Reshaping a minibinder for a Flavobacterium outer membrane barrel

A binder at this site on a Flavobacterium outer membrane beta-barrel protein faces a mixed surface. Its strands and loops present leucine, isoleucine, valine and phenylalanine side chains, interspersed with acidic and amide groups. The chemical problem is to cover the greasy parts while leaving the polar ones with partners or access to water.

The target sequence is: MKKTILLVFFLANLLAQAQNKIILSISSGATFSNIRGNDFAEENKYDFNYVGGIVIEKPINTNFSFVTGLHYENKSFKNEIDAAFFTNSMDPFVFNEGTLKVKVTLQYITIPVLFRYYFDKEKQFYFNAGPYLGFFLNTTTRVDGDKIKEDSNDIFKKIDFGWSLGIGKKFKITEKNKLSIELRDNLGLLNISDVPVQGNGTVKTNSFNLILGYEFNL

The starting 65-residue minibinder is: SPEKYAKSVILMMVKKKDPSVEDIDIYLDKDDNVIAETDNGKILKFINSKALYGAFLFLRYYLKR

Here is the predicted structure of the unmutated complex.
């Protein structure tokens, strides 16, 4: 008998138990992200983008829950690059200065696996923490707003992994529906570069999220 | 490919400064500055090479001197 069959059966039983008292949310928000992991990566600046998806919460007891979900998460960063034209005529130099704005966006499906603690008995104020997995979908590059048509997806690995930490507050709308606001940090721990990087360094993401959620109690 | 991508990005940057350019030849000078020679006889030098390498972290490995 294959261990894979045992794992699938175990997971199926956990999902069956979770169907009782499952809390589902639809979420959307803003991201504020960058890369790190080497000296050149630190030349980039944090950039705004968006995130959206679903959140699934399984209460364990009065103060604790397991939280997972599926998020379409855009992790972007930006830079400003200066260039000058020179002539190769008998004139030794013609200087033409200007700034070029570059934005790189990495698109992921993010799956957090979080432990959530509610500070109060009314389950209004919470902290959550745990790992996340990211599945790379696509990358785009824009120079002064114009998209580069050449495919660059082979530069990045398919998997991201890191720590997810968040704090948030829920607001009761009805007996079954709540709104939420959460500040979350997805701190990447894996090198996501699939090509050599200057200085034999790594490329790791960091993505702050401000997430608004609408909760349905199932 | 990384090489085609790097050329496409640098060509886009050059076209932002001179829209008449259709092709470039890219190399490193003696000081490791990225140089683009245009098909209309111009030379573009990136003033802050560190920022360029920040935006395109693999670029250094795919250019020749």
């Amino acid at each position: 008998m294959k261990k894979t069959i045992l794992l699938v059966f175990f997971l199926a039983n956990l999902l069956a138990q979770a169907q009782n008292k499952i809390i589902l949310s639809i979420s959307s928000g803003a991201t504020f992200s960058n890369i790190r992991g080497n000296d050149f990566a630190e030349e980039n600046k944090y950039d705004f983008n968006y995130v959206g998806g679903i959140v699934i919460e399984k209460p364990i007891n009065t103060n604790f829950s397991f939280v997972t979900g599926l998020h379409y998460e855009n992790k972007s960063f930006k830079n400003e690059i200066d260039a000058a034209f020179f002539t190769n005529s008998m004139d030794p130099f013609v200087f033409n200065e200007g700034t070029l704005k570059v934005k790189v966006t990495l698109q992921y499906i993010t799956i957090p696996v979080l432990f959530r603690y509610y500070f109060d008995k009314e389950k209004q104020f919470y902290f959550n923490a745990g790992p996340y997995l990211g599945f790379f979908l696509n990358t785009t590059t824009r120079v002064d707003g114009d998209k580069i048509k050449e495919d660059s997806n082979d530069i990045f690995k398919k998997i991201d992994f890191g720590w997810s930490l968040g704090i948030g507050k829920k607001f009761k709308i009805t007996e079954k529906n709540k709104l939420s606001i959460e500040l979350r940090d997805n701190l990447g721990l894996l090198n996501i570069s699939d090509v050599p990087v200057q200085g034999n360094g790594t490329v790791k993401t960091n993505s702050f999220n401000l997430i608004l959620g609408y909760e349905f109690n199932l | 490919s990384p090489e085609k991508y790097a050329k496409s990005v640098i060509l886009m940057m050059v076209k932002k400064k001179d829209p008449s350019v259709e092709d470039i030849d890219i190399y490193l000078d003696k000081d490791d500055n990225v140089i683009a020679e245009t098909d209309n006889g111009k030379i573009l030098k990136f003033i802050n090479s560190k920022a360029l390498y920040g935006a395109f972290l693999f670029l250094r490995y795919y250019l020749k001197r």

All structures and outcomes here are computed, so every statement about binding is a prediction rather than a measurement. Each trial makes substitutions in the current lead, the best binder so far, and is judged against it.

Trial 1. The predicted affinity class for Asn48→Arg is unaltered. Asn48 sits in a binder loop and only grazes target Asp82. Arginine could in principle pair with that acid, but it finds no lasting partner. The position seems to contribute little, and the starting design remains the lead.

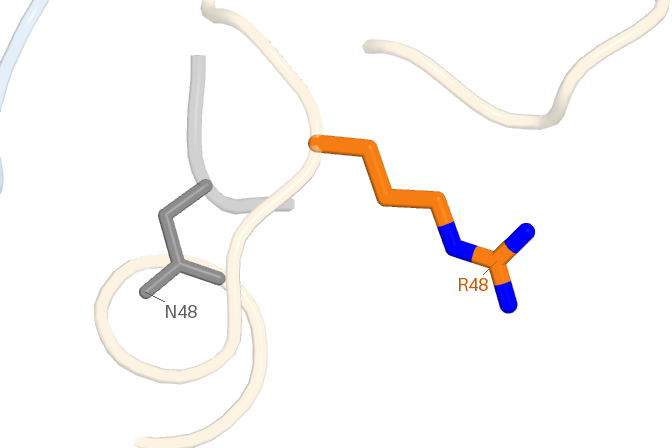
Asn48→Arg has no target residue near enough to draw; close-ups show the old side chain in gray, the new one in orange and target residues in blue. Throughout, dashed lines are the polar contacts of just the one model drawn; the text follows the consensus of the predictions, so the two can differ.

Trial 2. The modelled interface for Lys16→Tyr + Leu57→Ala is likely worse than that of the current lead. Lys16, in the binder's first helix, lies against target Leu100, Val143 and Asp144 and forms a salt bridge with Asp146. Tyrosine replaces that charge pairing with hydrogen bonds to Asp146 and the Val143 backbone. In the loop before the third helix, alanine gives up Leu57's packing on target Phe40, Ala41, Val197 and Val203, along with its backbone hydrogen bond to Gln198. Either change could be responsible, and neither is kept.

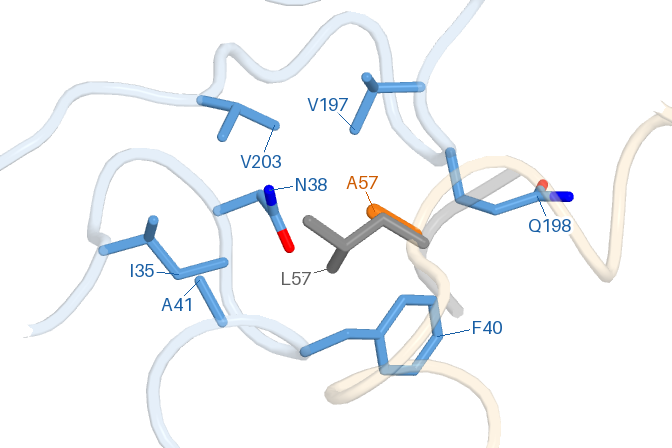
Leu57→Ala, with target residues including Phe40, Ala41, Val197, Gln198 and Val203.

Trial 3. Versus the current lead, Leu44→His is predicted to bind about equally well. Leu44, on the binder's third strand, rests on target Ala83, Ala84 and Phe85, whereas the more polar histidine touches only Phe85. The alanine contacts appear dispensable, and the lead stands.

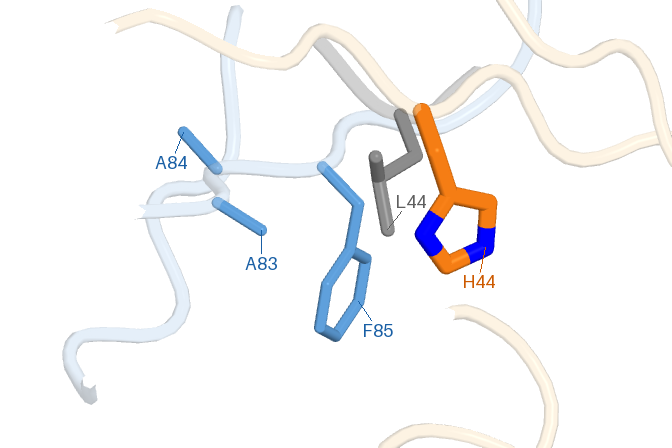
Leu44→His beside target Ala83, Ala84 and Phe85.

Trial 4. The mutant Lys16→Arg + Ala51→Phe is classed as strongly affinity-reducing in the prediction. Arginine preserves the salt bridge to target Asp146 and hydrogen-bonds to the Val143 backbone, but no longer packs against Leu100 or Val143. Phe51, in the binder's second helix, keeps the backbone bond to target Asn79 and sets a bulky ring against charged Glu43. Lost nonpolar packing or a poorly placed ring could explain the drop, and the pair is discarded.

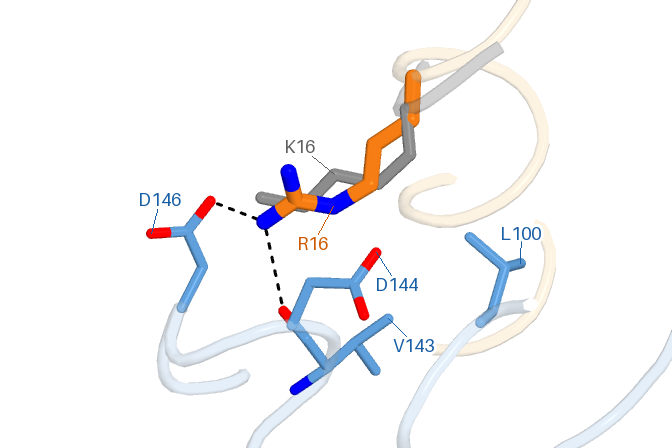
Lys16→Arg with target Leu100, Val143, Asp144 and Asp146.

Trial 5. The predicted affinity class for Tyr5→Val + Arg60→Ser is compromised. Tyr5, in the first helix, hydrogen-bonds to target Thr141 and spreads across Ile148, Glu150, Ser152 and Ile155. Valine lacks both the hydroxyl and the reach, and retains only Glu150 and Ser152. In the third helix, Ser60 swaps arginine's packing on target Gln198 for a hydrogen bond. The missing tyrosine is the more obvious suspect, though it is not tested alone. The lead is unchanged.

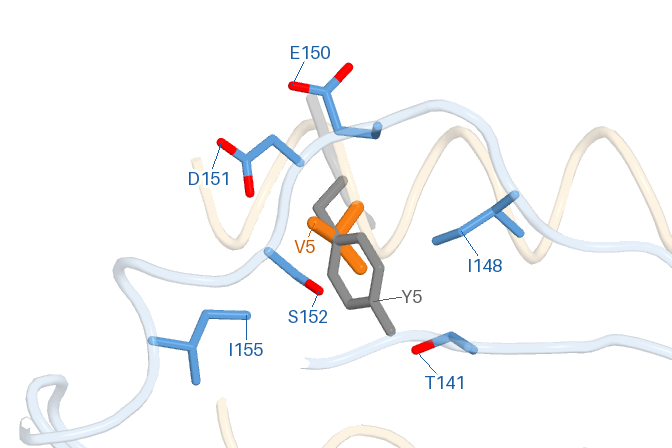
Tyr5→Val near target Thr141, Ile148, Glu150, Ser152 and Ile155.

Trial 6. The modelled interface for Gly54→Ser + Leu57→Phe is likely on a par with that of the current lead. Ser54, in the second helix, keeps glycine's backbone bond to target Asn44 and adds contact with Phe40 and Glu43. Phe57 trades target Phe40 and Ala41 for Ile155, Phe156 and Ser193, while still bonding to the Gln198 backbone. The extra bulk brings no evident net benefit and is not carried forward.

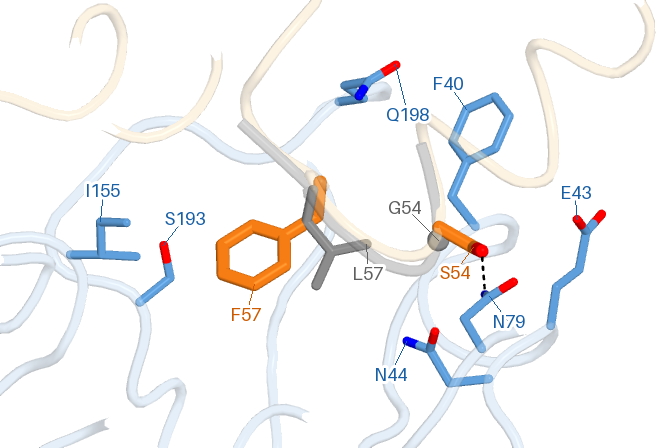
Gly54→Ser + Leu57→Phe, with target residues including Phe40, Glu43, Asn44, Ile155 and Gln198.

Trial 7. Versus the current lead, Leu57→Pro is predicted to bind better. Proline sheds leucine's side-chain packing but holds the backbone hydrogen bond to target Gln198. Nearby, binder Ala55 gains a backbone bond to target Asn44, while binder Lys50 loses its salt bridge to target Glu43. These contacts alone do not explain the gain. Proline restricts backbone rotation, so it may hold the loop in a shape suited to Gln198, which alanine would not enforce. This design becomes the lead.

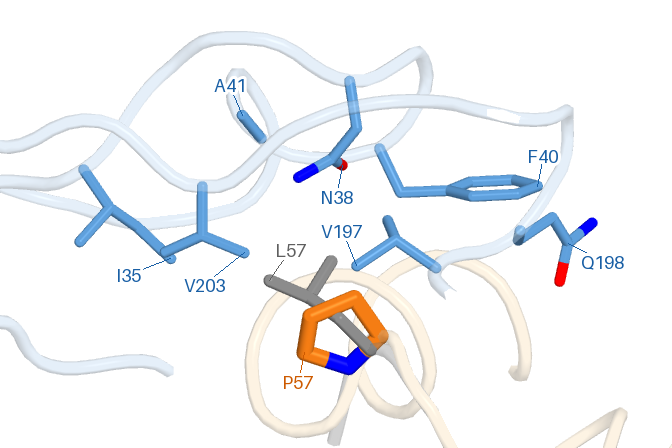
Leu57→Pro among target residues including Phe40, Val197, Gln198 and Val203.

Trial 8. The mutant Ile47→Lys is classed as affinity-neutral in the prediction. This binder loop residue keeps its backbone bond and packing with target Asp82, but exchanges contact with Ala83, Ala84 and Phe95 for a salt bridge to Glu97. The new charge pair may simply offset the lost packing, and Ile47 stays.

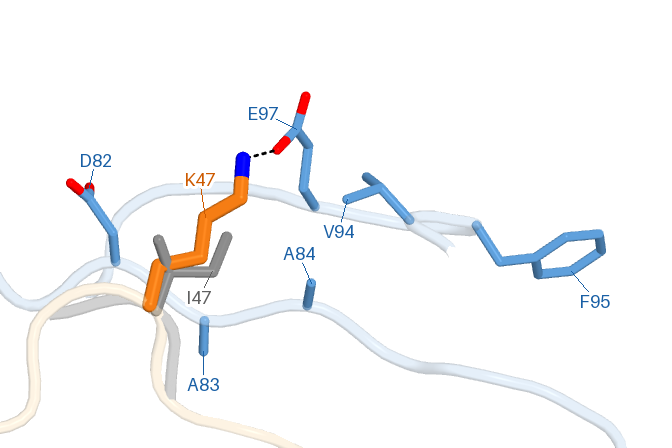
Ile47→Lys with target Asp82, Ala83, Ala84, Phe95 and Glu97.

Trial 9. The predicted affinity class for Phe58→Leu + Arg60→Tyr is compromised. Phe58, in the third helix, spans target Ile155 and Val195, but the smaller leucine reaches only Ile155. Tyr60 maintains contact with target Gln198 and adds Phe40. Binder Pro57 also loses its backbone bond to Gln198, so the cost may extend beyond the substituted side chains. The lead stands.

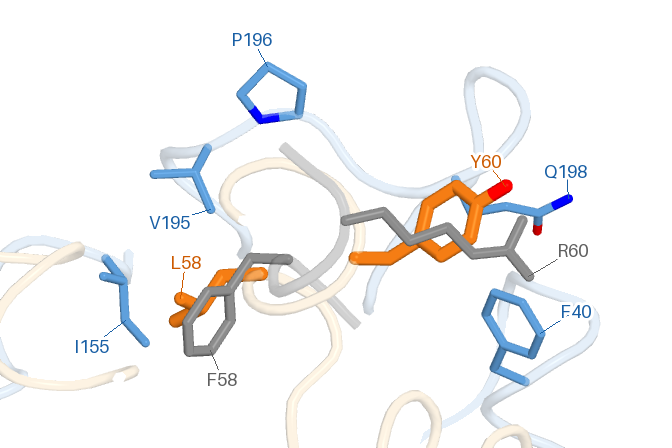
Phe58→Leu + Arg60→Tyr near target Phe40, Ile155, Val195 and Gln198.

Trial 10. The modelled interface for Phe58→Glu + Arg60→Gln is likely worse than that of the current lead. Glu58 also misses target Val195, and it puts a charge against nonpolar Ile155. Gln60, like tyrosine, touches target Phe40 and Gln198. Both Phe58 variants suggest that the ring is valuable for spanning two hydrophobic residues, but both also remove Arg60, so the causes remain entangled. Neither substitution is kept.

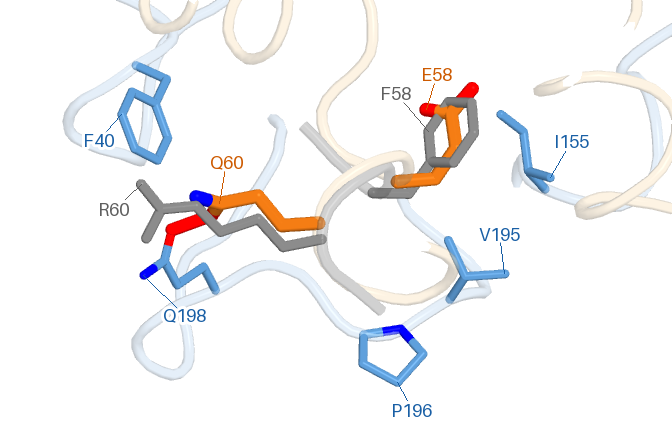
Phe58→Glu + Arg60→Gln near target Phe40, Ile155, Val195 and Gln198.

Trial 11. Versus the current lead, Lys17→Leu + Ile43→Thr is predicted to bind better. Lys17, in the first helix, lies on target Phe85 and Leu100 and hydrogen-bonds to the Gly98 backbone. Leucine forfeits that bond but packs on all three residues and on Ala83, plausibly suiting this nonpolar patch better than a charged side chain. On the third strand, Thr43 drops isoleucine's packing on target Phe86 while keeping the backbone bond to it. The credit cannot be divided, and both substitutions enter the lead.

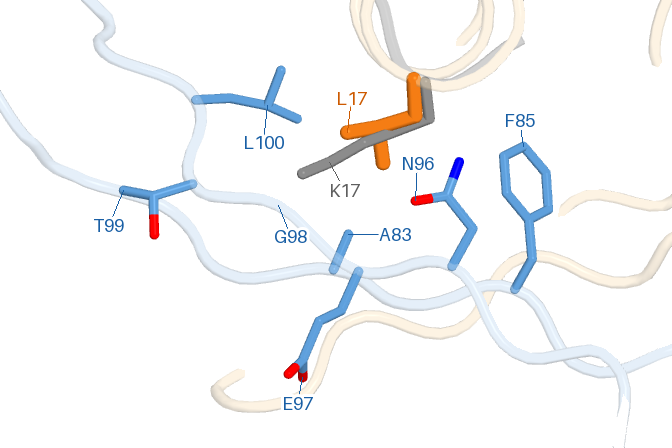
Lys17→Leu with target residues including Ala83, Phe85, Gly98 and Leu100.

Trial 12. The mutant Lys16→Tyr + Leu44→Ile is classed as strongly affinity-reducing in the prediction. This time tyrosine touches target Leu100 and hydrogen-bonds to Asp144, leaving Val143 and the Asp146 salt bridge behind. Ile44 loses target Ala83 and keeps Phe85. Histidine tolerated a similar loss, which points toward position 16, although isoleucine's different branching could also matter. The pair is discarded.

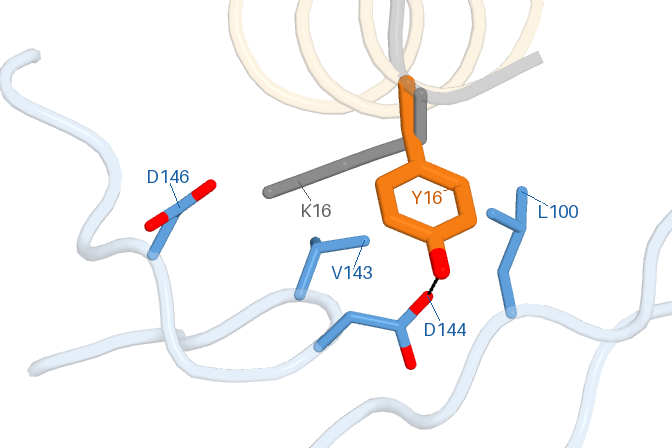
Lys16→Tyr with target Leu100, Val143, Asp144 and Asp146.

Trial 13. The predicted affinity class for Thr43→Met + Tyr53→Gln is compromised. Methionine restores side-chain packing on target Phe86 and retains the backbone bond. In the second helix, Tyr53 touches both target Phe40 and Gln198, while glutamine keeps only Phe40. Losing that aromatic link may be the cost, or the strand may prefer threonine's branched side chain. The lead is unchanged.

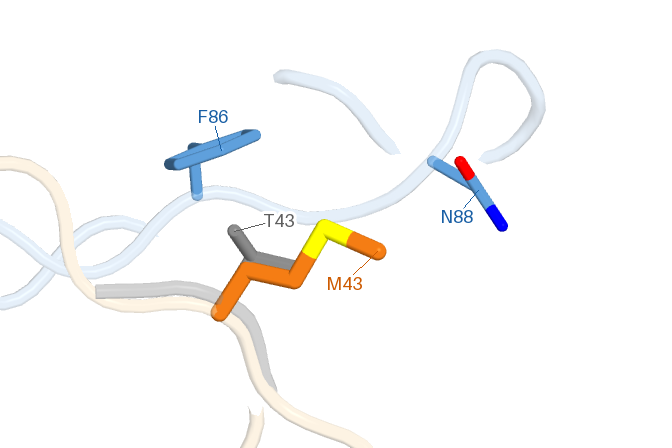
Thr43→Met beside target Phe86 and Asn88.

Trial 14. The modelled interface for Pro2→Asn + Gly54→Ser is likely far worse than that of the current lead. Pro2, at the start of the first helix, rests against target Asp154 and Ile155, which asparagine only brushes. Further along that helix, binder Tyr5 loses packing on target Thr141 and Ile155, and binder Met13 loses target Val143. Ser54 makes the same contacts as in trial 6, where the overall result was neutral. That suggests Pro2 helps seat the helix, though serine may behave differently now that Pro57 is present. Neither change is kept.

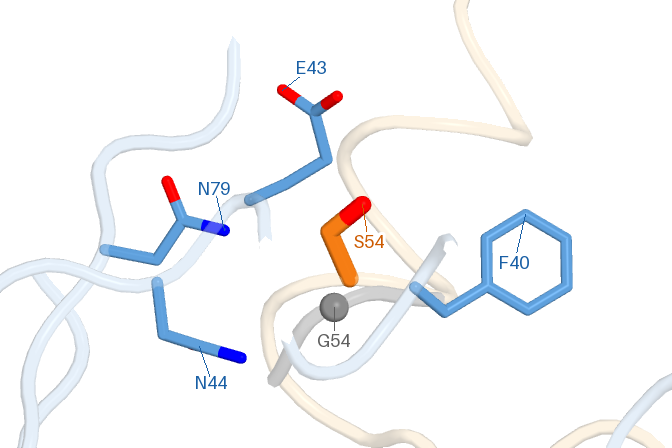
Gly54→Ser with target Phe40, Glu43, Asn44 and Asn79.

Trial 15. Versus the current lead, Lys4→Arg + Ala55→Leu is predicted to bind better. In the first helix, Lys4 merely lies against target Glu150, whereas arginine also forms a salt bridge with it. In the second helix, Leu55 gives up alanine's backbone bond to target Asn44 and extends onto Asn79, Ile81 and Val102. A new charge pair and fuller hydrophobic packing are both plausible contributors, and the two substitutions are carried forward together.

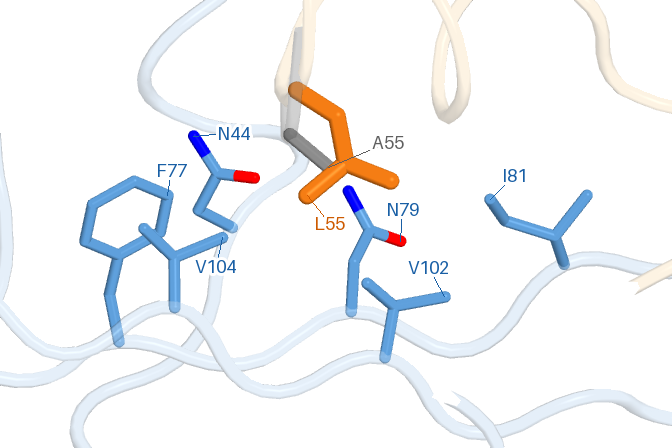
Ala55→Leu with target residues including Asn44, Asn79, Ile81 and Val102.

The best design overall carries Lys4→Arg + Lys17→Leu + Ile43→Thr + Ala55→Leu + Leu57→Pro. It is predicted to bind far better than the starting design, with a confidently modelled interface. Its sequence is: SPERYAKSVILMMVKKLDPSVEDIDIYLDKDDNVIAETDNGKTLKFINSKALYGLFPFLRYYLKR

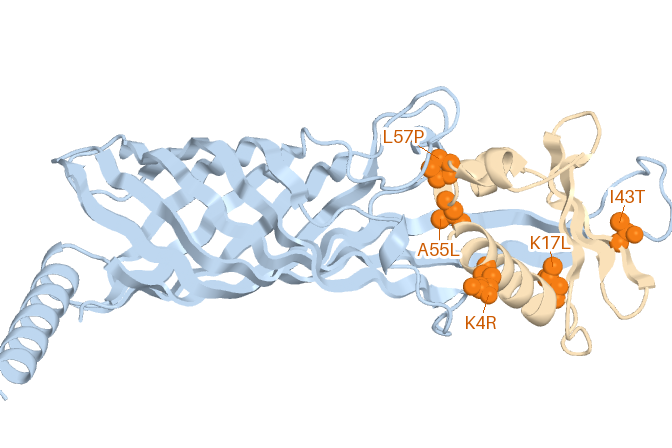
The final complex, with the target in pale blue, the binder in pale orange and the side chains that differ from the start as orange spheres.

The predictions favor a binder whose helices cover the target's nonpolar patches. Binder Met12, Met13, Leu17 and Leu55 together cover target Ile81, Leu100, Val102, Val143 and Ile148. Aromatic side chains suit binder position 5, against target Thr141 and Ile155, and position 58, across Ile155 and Val195, while binder Tyr53 and Tyr61 rest on target Phe40 and the Pro196–Gln198 loop. Positive charge is favored where it meets an acid, with binder Arg4 at target Glu150 and binder Lys16 at target Asp146. Proline at 57, with its backbone bonded to target Gln198, is the only gain traced to a single substitution.

The models argue against replacing Pro2 or Lys16, shrinking the aromatics at 5, 53 and 58, removing Arg60 or enlarging Ala51, although each warning rests on paired substitutions. Positions 44, 47 and 48 appear to offer little leverage, and the starting backbone bonds to target Ala84 and Phe86 are absent from the final model. Extra contacts alone do not ensure better predicted binding, so the favored choices are side chains matched in shape and polarity to the patch they face.